Editing a minibinder against a DUF2188 protein

The starting design is a helical minibinder of 63 residues, and the model finds no convincing way to seat it on its target, a DUF2188 domain-containing protein from Bacillaceae. All structures and outcomes described here are computed predictions, plausible but untested by experiment.

Starting binder: MSPAEMKRWIRLIAILYDLTLDLPDDEAIDLINDAMSDYDPGMSDEEFIAHFQEALRRVRARQ

Target, possibly one domain of the full protein: MSWTKNDYPNSMKNLPEATRNKAIEIANALLDDQYDEGRAIAIATSQAEKMKNENQEMYHVVPHDDKWAIKKENSNEVDEIFTTKQEAMEKGHSLIKTEDVHLTIHRQDGTIERVQNQGS

Folding the sequences together gives this model.
Amino acid sequence: MSWTKNDYPNSMKNLPEATRNKAIEIANALLDDQYDEGRAIAIATSQAEKMKNENQEMYHVVPHDDKWAIKKENSNEVDEIFTTKQEAMEKGHSLIKTEDVHLTIHRQDGTIERVQNQGS
Amino acid sequence: MSPAEMKRWIRLIAILYDLTLDLPDDEAIDLINDAMSDYDPGMSDEEFIAHFQEALRRVRARQ
Repeated sequence: MSWTKNDYPNSMKNLPEATRNKAIEIANALLDDQYDEGRAIAIATSQAEKMKNENQEMYHVVPHDDKWAIKKENSNEVDEIFTTKQEAMEKGHSLIKTEDVHLTIHRQDGTIERVQNQGS
Repeated sequence: MSPAEMKRWIRLIAILYDLTLDLPDDEAIDLINDAMSDYDPGMSDEEFIAHFQEALRRVRARQ
């Protein structure tokens, strides 16, 4: 039996949608081995919450030559280059909204200006 | 986390889950959550599992 975003355990109803979808994915993987449903749901919920808070993708808005770029923290390559900081920040804010990521915004000199996330 | 890293993470969770079937639910959940909070992407699967089995051995010794 597989859970979906439209048919999930009641215990997940108060999770944020992105967290709930990850919990469903983990729970389905565990249930494929036909183990205890309650234990699988509890572990899936806990791990999905930790993924959001501790293994969340970290994106950076950084100066790049005479322009600006978005890159992942653990990447040696930039993901996309923009003419202005404002354009890079707009893309970064879109990523926060859709992918539940942290965004670190740098100043022109490379120092950190601020960190943004999906606060509430 | 990339899709590949996420699939590896889920696979590791499933392995740890299978190793803890003999434990009470609350204890297994705590062990797995603790192990995954210490997850190091530079560590091999075998090394990670060995560290978990040592922690599991300590828990079983308390019973």

Each candidate is made by editing the parent sequence, meaning the best binder so far. Edited positions always belong to the binder.

1. Problem: Is Met6→Leu predicted to weaken or strengthen association with the target? Solution: It does neither. One hydrophobic side chain replaces another in the binder's first helix, and neither version settles into a reliable position, so there are no trustworthy contacts to compare. The parent sequence keeps Met6.

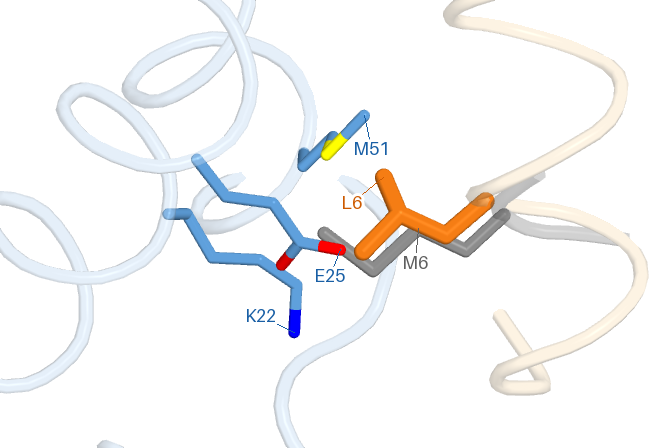
Met6→Leu, with the old side chain in gray, the new one in orange, and target Lys22, Glu25 and Met51 in blue. Each close-up shows one of several predicted models, with close polar atoms joined by dashes; some don't hold up in repeat predictions, and the text doesn't count them.

2. Problem: In the model, does Leu23→Ala tighten or loosen the complex? Solution: Neither; it fares about the same. Trimming this side chain, in the loop after the first helix, leaves the binder's placement as uncertain as before. The edit is dropped.

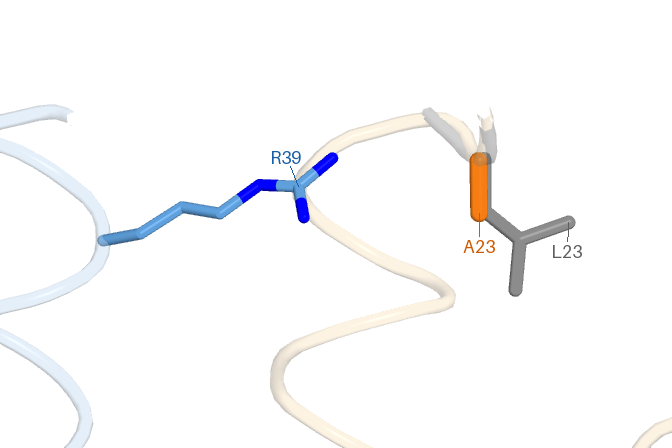
Leu23→Ala near target Arg39, with the old binder superimposed on the new pose.

3. Problem: Is Ala14→Lys harmful or helpful to the predicted complex? Solution: Very helpful. The binder now takes up a definite position. From the first helix, Lys14 forms a salt bridge with target Asp33, hydrogen-bonds to the backbone of target Ala29, and lies against both, as well as target Leu30 and Tyr35. Its own backbone hydrogen-bonds to that tyrosine. Lysine probably suits this spot because it offers a hydrocarbon stem for packing and a positive tip for the aspartate, both beyond alanine's means. This becomes the parent sequence.

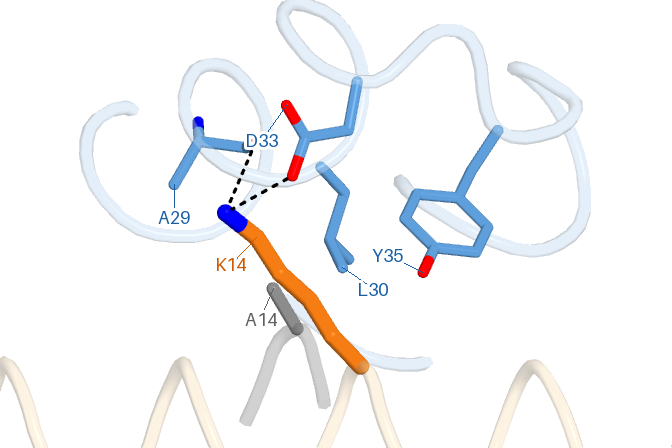
Ala14→Lys with target Ala29, Leu30, Asp33 and Tyr35.

4. Problem: Does Ile29→Val make the modelled binder stickier? Solution: No, about equally sticky. In the second helix, Ile29 rests against target Arg39, Ala42 and Ile43. The smaller valine keeps the last two, while binder Met6 loses touch with target Ile26. These losses seem tolerable, but the parent sequence stands.

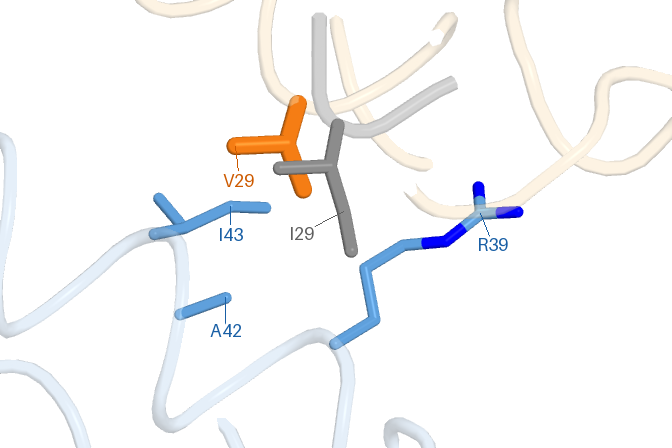
Ile29→Val with target Arg39, Ala42 and Ile43.

5. Problem: Would Lys14→Ser/Leu21→Lys/Asn33→Thr be expected to improve or spoil binding? Solution: The prediction is that it spoils it. Ser14 only grazes target Leu30, giving up lysine's salt bridge and hydrogen bonds. In the loop, Lys21 meets target Tyr35 where leucine had skimmed target Arg39, and in the second helix Thr33 preserves the hydrogen bonds to target Ser46 and Gln47. Binder Met6 and Ile29 also lose some packing. Removing Lys14 is the likeliest cause, though the edits cannot be separated here. None is kept.

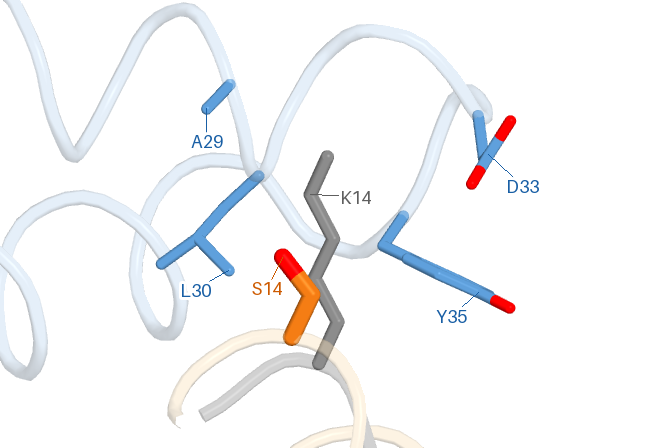
Lys14→Ser with target Ala29, Leu30, Asp33 and Tyr35.

6. Problem: Does Ile13→Ala/Tyr17→Phe/Leu21→Ile weaken or strengthen the computed association? Solution: It does neither. In the first helix, Ala13 retains only a trace of isoleucine's contact with target Leu30 and none with target Gln47. Phe17 loses tyrosine's hydrogen bond to the backbone of target Asp36 but still lies against target Tyr35, Arg39 and Ile43, adding Ala40. Ile21, like leucine, just brushes target Arg39. Contacts elsewhere come and go, so gains may be masking losses. The parent sequence is unchanged.

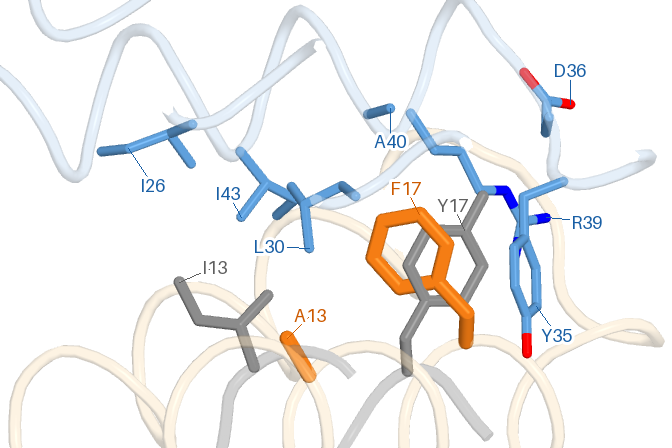
Tyr17→Phe and Ile13→Ala with target residues including Leu30, Tyr35, Arg39 and Ile43.

7. Problem: In the model, does Lys14→Arg tighten or loosen the complex? Solution: It loosens it. Arginine keeps the hydrogen bond to the backbone of target Ala29, but its salt bridge goes to target Asp32 instead of Asp33, and of lysine's packing partners only target Tyr35 remains. Binder Ile10 also parts from target Ile26. Positive charge alone is apparently insufficient, and arginine's broad tip may fit less well. Lys14 stays.

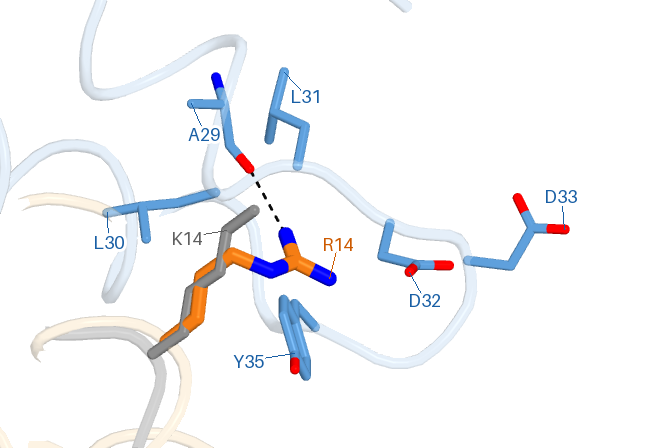
Lys14→Arg with target residues including Ala29, Asp32, Asp33 and Tyr35.

8. Problem: Is Tyr17→Asp harmful or helpful to the predicted complex? Solution: Harmful. Tyrosine covers target Tyr35, Arg39 and Ile43, whereas with aspartate the binder can no longer be placed reliably. A short, charged side chain is probably a poor cover for this largely hydrophobic patch, even with an arginine nearby. The edit is discarded.

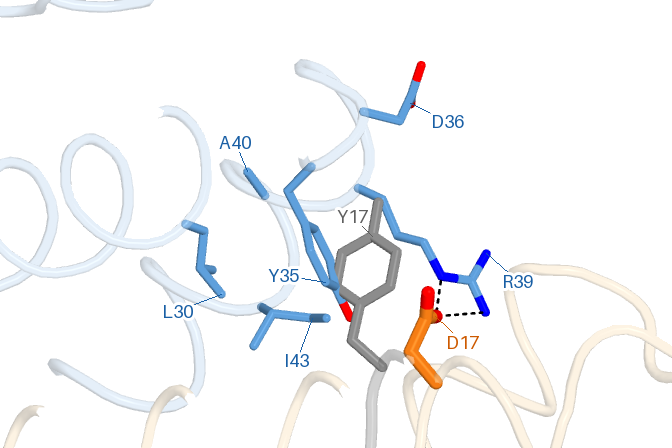
Tyr17→Asp with target residues including Tyr35, Asp36, Arg39 and Ile43.

9. Problem: Does Trp9→Arg make the modelled binder stickier? Solution: Yes, stickier. In the first helix, tryptophan hydrogen-bonds to target Gln47 and leans on it and on target Met51. Arginine leaves the glutamine, stays against the methionine and forms a salt bridge with target Glu54. The new charge pair plausibly outweighs the losses, which include binder Met6's contact with target Ile26. Arg9 joins the parent sequence.

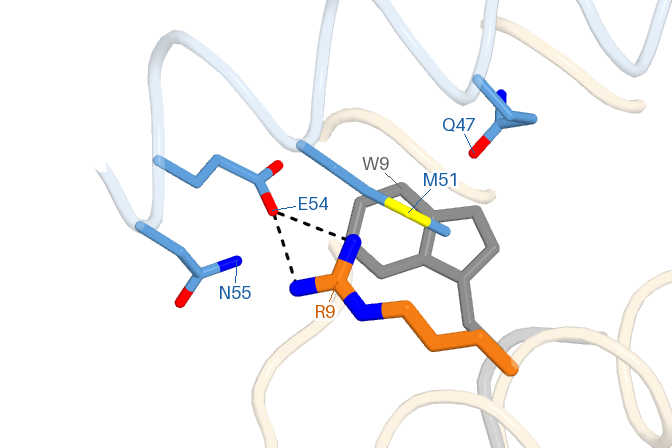
Trp9→Arg with target Gln47, Met51, Glu54 and Asn55.

10. Problem: Does Lys14→Phe tend to improve or spoil predicted binding? Solution: It spoils it badly. The binder loses its well-defined position on the target. Phenylalanine offers hydrophobic bulk, but its rigid ring can neither pair with target Asp33 nor donate a hydrogen bond, which suggests that this site needs lysine's charge as well as its shape. Lys14 is retained.

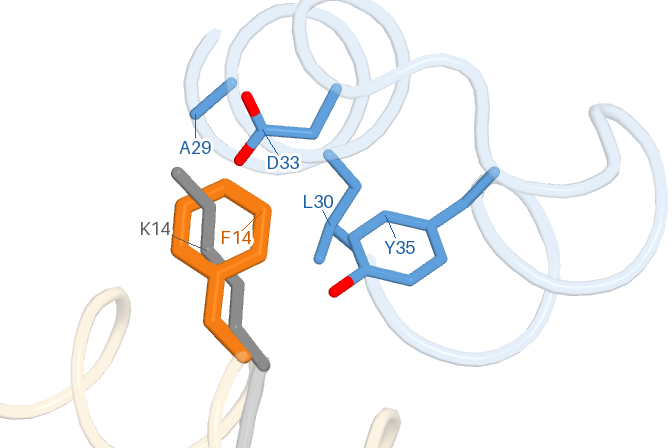
Lys14→Phe with target Ala29, Leu30, Asp33 and Tyr35.

11. Problem: Is Asn33→Met predicted to weaken or strengthen the association? Solution: It weakens it. Asparagine hydrogen-bonds to target Ser46 and Gln47, while methionine merely rests against them. These polar side chains seem to prefer a polar partner, and binder Met6 regaining target Ile26 does not make up the difference. Asn33 stays.

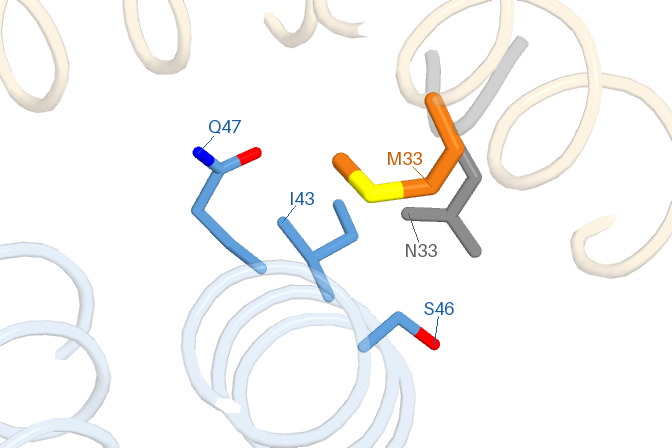
Asn33→Met with target Ile43, Ser46 and Gln47.

12. Problem: In the model, does Leu23→Glu tighten or loosen the complex? Solution: Neither; it is essentially unchanged. Both versions of this loop residue hydrogen-bond to target Arg39 through their backbone, which probably explains why the side chain matters so little. The parent sequence keeps Leu23.

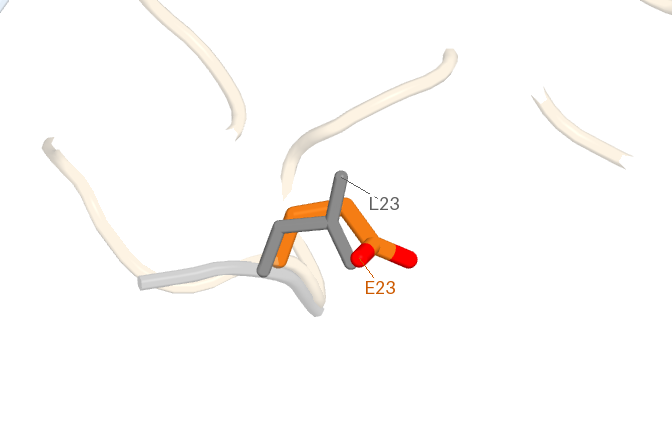
Leu23→Glu, with no target residue near enough to show.

13. Problem: Is Tyr17→Phe on its own harmful or helpful to the computed complex? Solution: Neither; it is roughly neutral. Removing the hydroxyl costs the hydrogen bond to the backbone of target Asp36, but the ring keeps its packing and adds target Leu30. Binder Ile13 shifts from target Gln47 to Ile43, and binder Lys14 loses its hydrogen bond to target Ala29. The hydroxyl looks dispensable, though the edit is not carried forward.

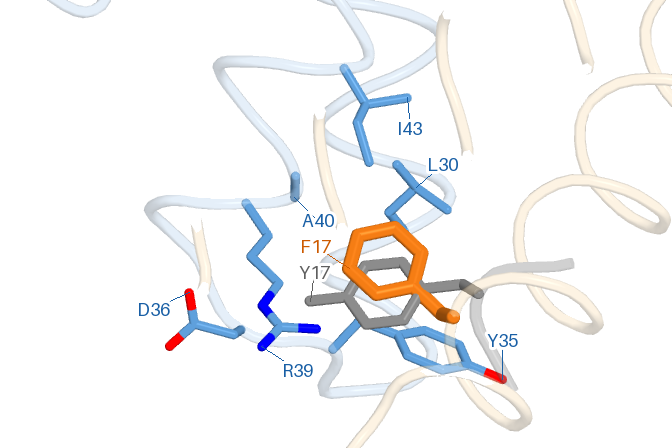
Tyr17→Phe with target residues including Leu30, Tyr35, Asp36 and Ile43.

14. Problem: Does Tyr17→Met make the modelled binder stickier? Solution: Yes, stickier. Methionine gives up the hydrogen bond to target Asp36 and nestles among target Leu30, Tyr35, Arg39 and Ile43. These are phenylalanine's partners too, and binder Ile13 and Lys14 shift in the same way, so the contacts do not explain methionine's advantage. Its flexible chain may follow the surface more closely. Met17 enters the parent sequence.

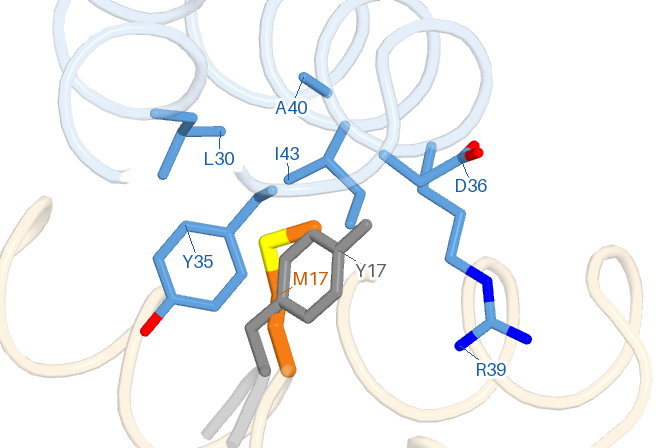
Tyr17→Met with target residues including Leu30, Tyr35, Arg39 and Ile43.

15. Problem: Would Met1→Pro/Ser37→Asp/Asp40→Ser be expected to improve or spoil binding? Solution: The prediction is that it improves it. At the start of the chain, Pro1 touches target Met51 and Asn55 just as methionine does. In the second helix, Asp37 makes less contact with target Lys50 than serine, despite the opposite charges. Loop position 40 has no lasting target contact either way. The contacts leave the gain unexplained, and no single edit can take the credit. All three are carried forward.

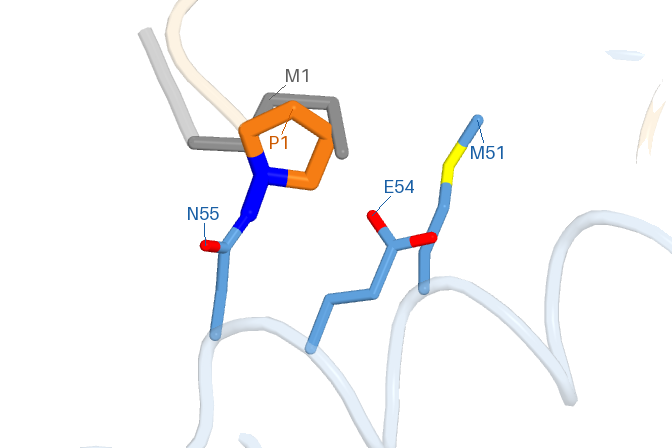
Met1→Pro with target Met51, Glu54 and Asn55.

16. Problem: Does Ile10→Ala weaken or strengthen the computed association? Solution: It weakens it greatly. In the first helix, isoleucine sits against target Ile26 and Ala29, while alanine only skims target Ala29 and Leu30. Although some contacts appear elsewhere, binder Lys14 loses its salt bridge to target Asp33, and binder Asp25 its packing against target Arg39. Ile10 probably both covers a hydrophobic patch and helps position the helix. It stays.

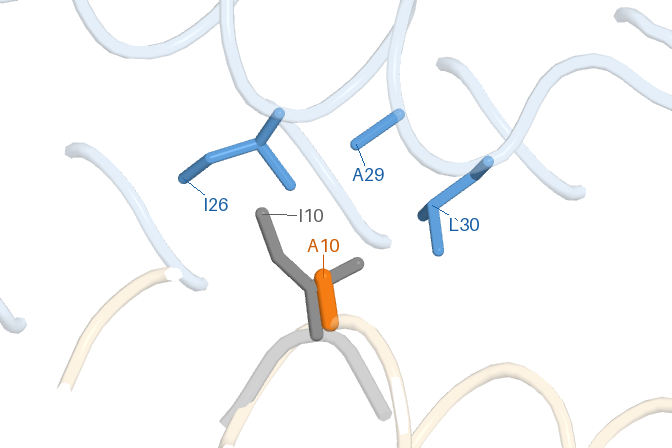
Ile10→Ala with target Ile26, Ala29 and Leu30.

17. Problem: In the model, does Asp30→Asn/Asp38→His/Gly42→Pro tighten or loosen the complex? Solution: Neither; it fares about the same. The first two edits remove negative charges from the second helix, and the third puts a rigid residue in the following loop. None of these positions engages the target steadily before or after, consistent with the neutral result. The edits are dropped.

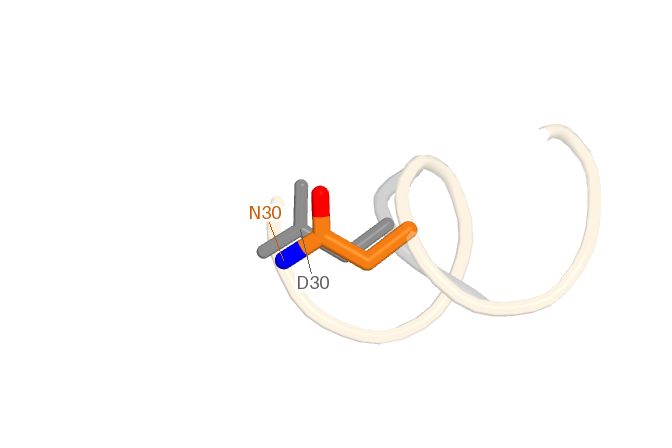
Asp30→Asn, with no target residue near enough to show.

18. Problem: Is Leu19→Glu harmful or helpful to the predicted complex? Solution: Neither; it is roughly neutral. Although this position lies in the first helix, neither side chain keeps up any contact with the target, which is probably why the added charge is tolerated. The parent sequence stands.

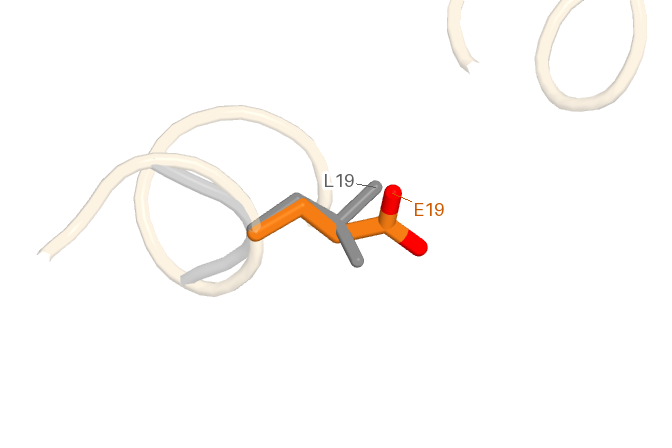
Leu19→Glu, with no target residue close enough to appear.

The best design overall is candidate 15, which carries Met1→Pro/Trp9→Arg/Ala14→Lys/Tyr17→Met/Ser37→Asp/Asp40→Ser. It is predicted to be far better than the starting design, and its interface is modelled with confidence.

Final binder: PSPAEMKRRIRLIKILMDLTLDLPDDEAIDLINDAMDDYSPGMSDEEFIAHFQEALRRVRARQ

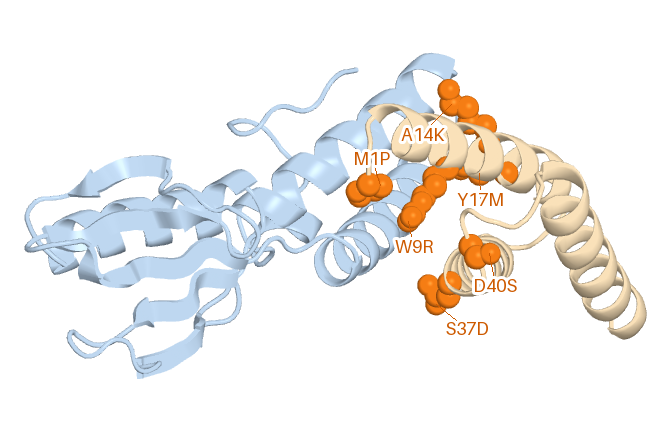
The whole final complex, with the target in pale blue, the binder in pale orange, and side chains that differ from the start as orange spheres.

What does this target want from a binder? The predictions favor a first helix that combines hydrophobic packing with well-placed positive charges. The clearest preferences are lysine at binder position 14, paired with target Asp33, and a substantial hydrophobic side chain such as isoleucine at position 10, against target Ile26 and Ala29. Binder position 17 favors a hydrophobic residue among target Leu30, Tyr35, Arg39 and Ile43, with methionine the best of those tried. At position 9, arginine reaching target Glu54 does better than tryptophan.

On the binder's second helix, the predictions accept either isoleucine or valine at position 29, against target Ala42 and Ile43, and prefer hydrogen-bonding asparagine to methionine at position 33. Binder positions 19 and 23 appear tolerant, as do 30, 38 and 42 when edited together. The changes the predictions warn against are shrinking Ile10 to alanine, putting aspartate at position 17, giving up the polar side chain at position 33, and replacing Lys14, even with arginine.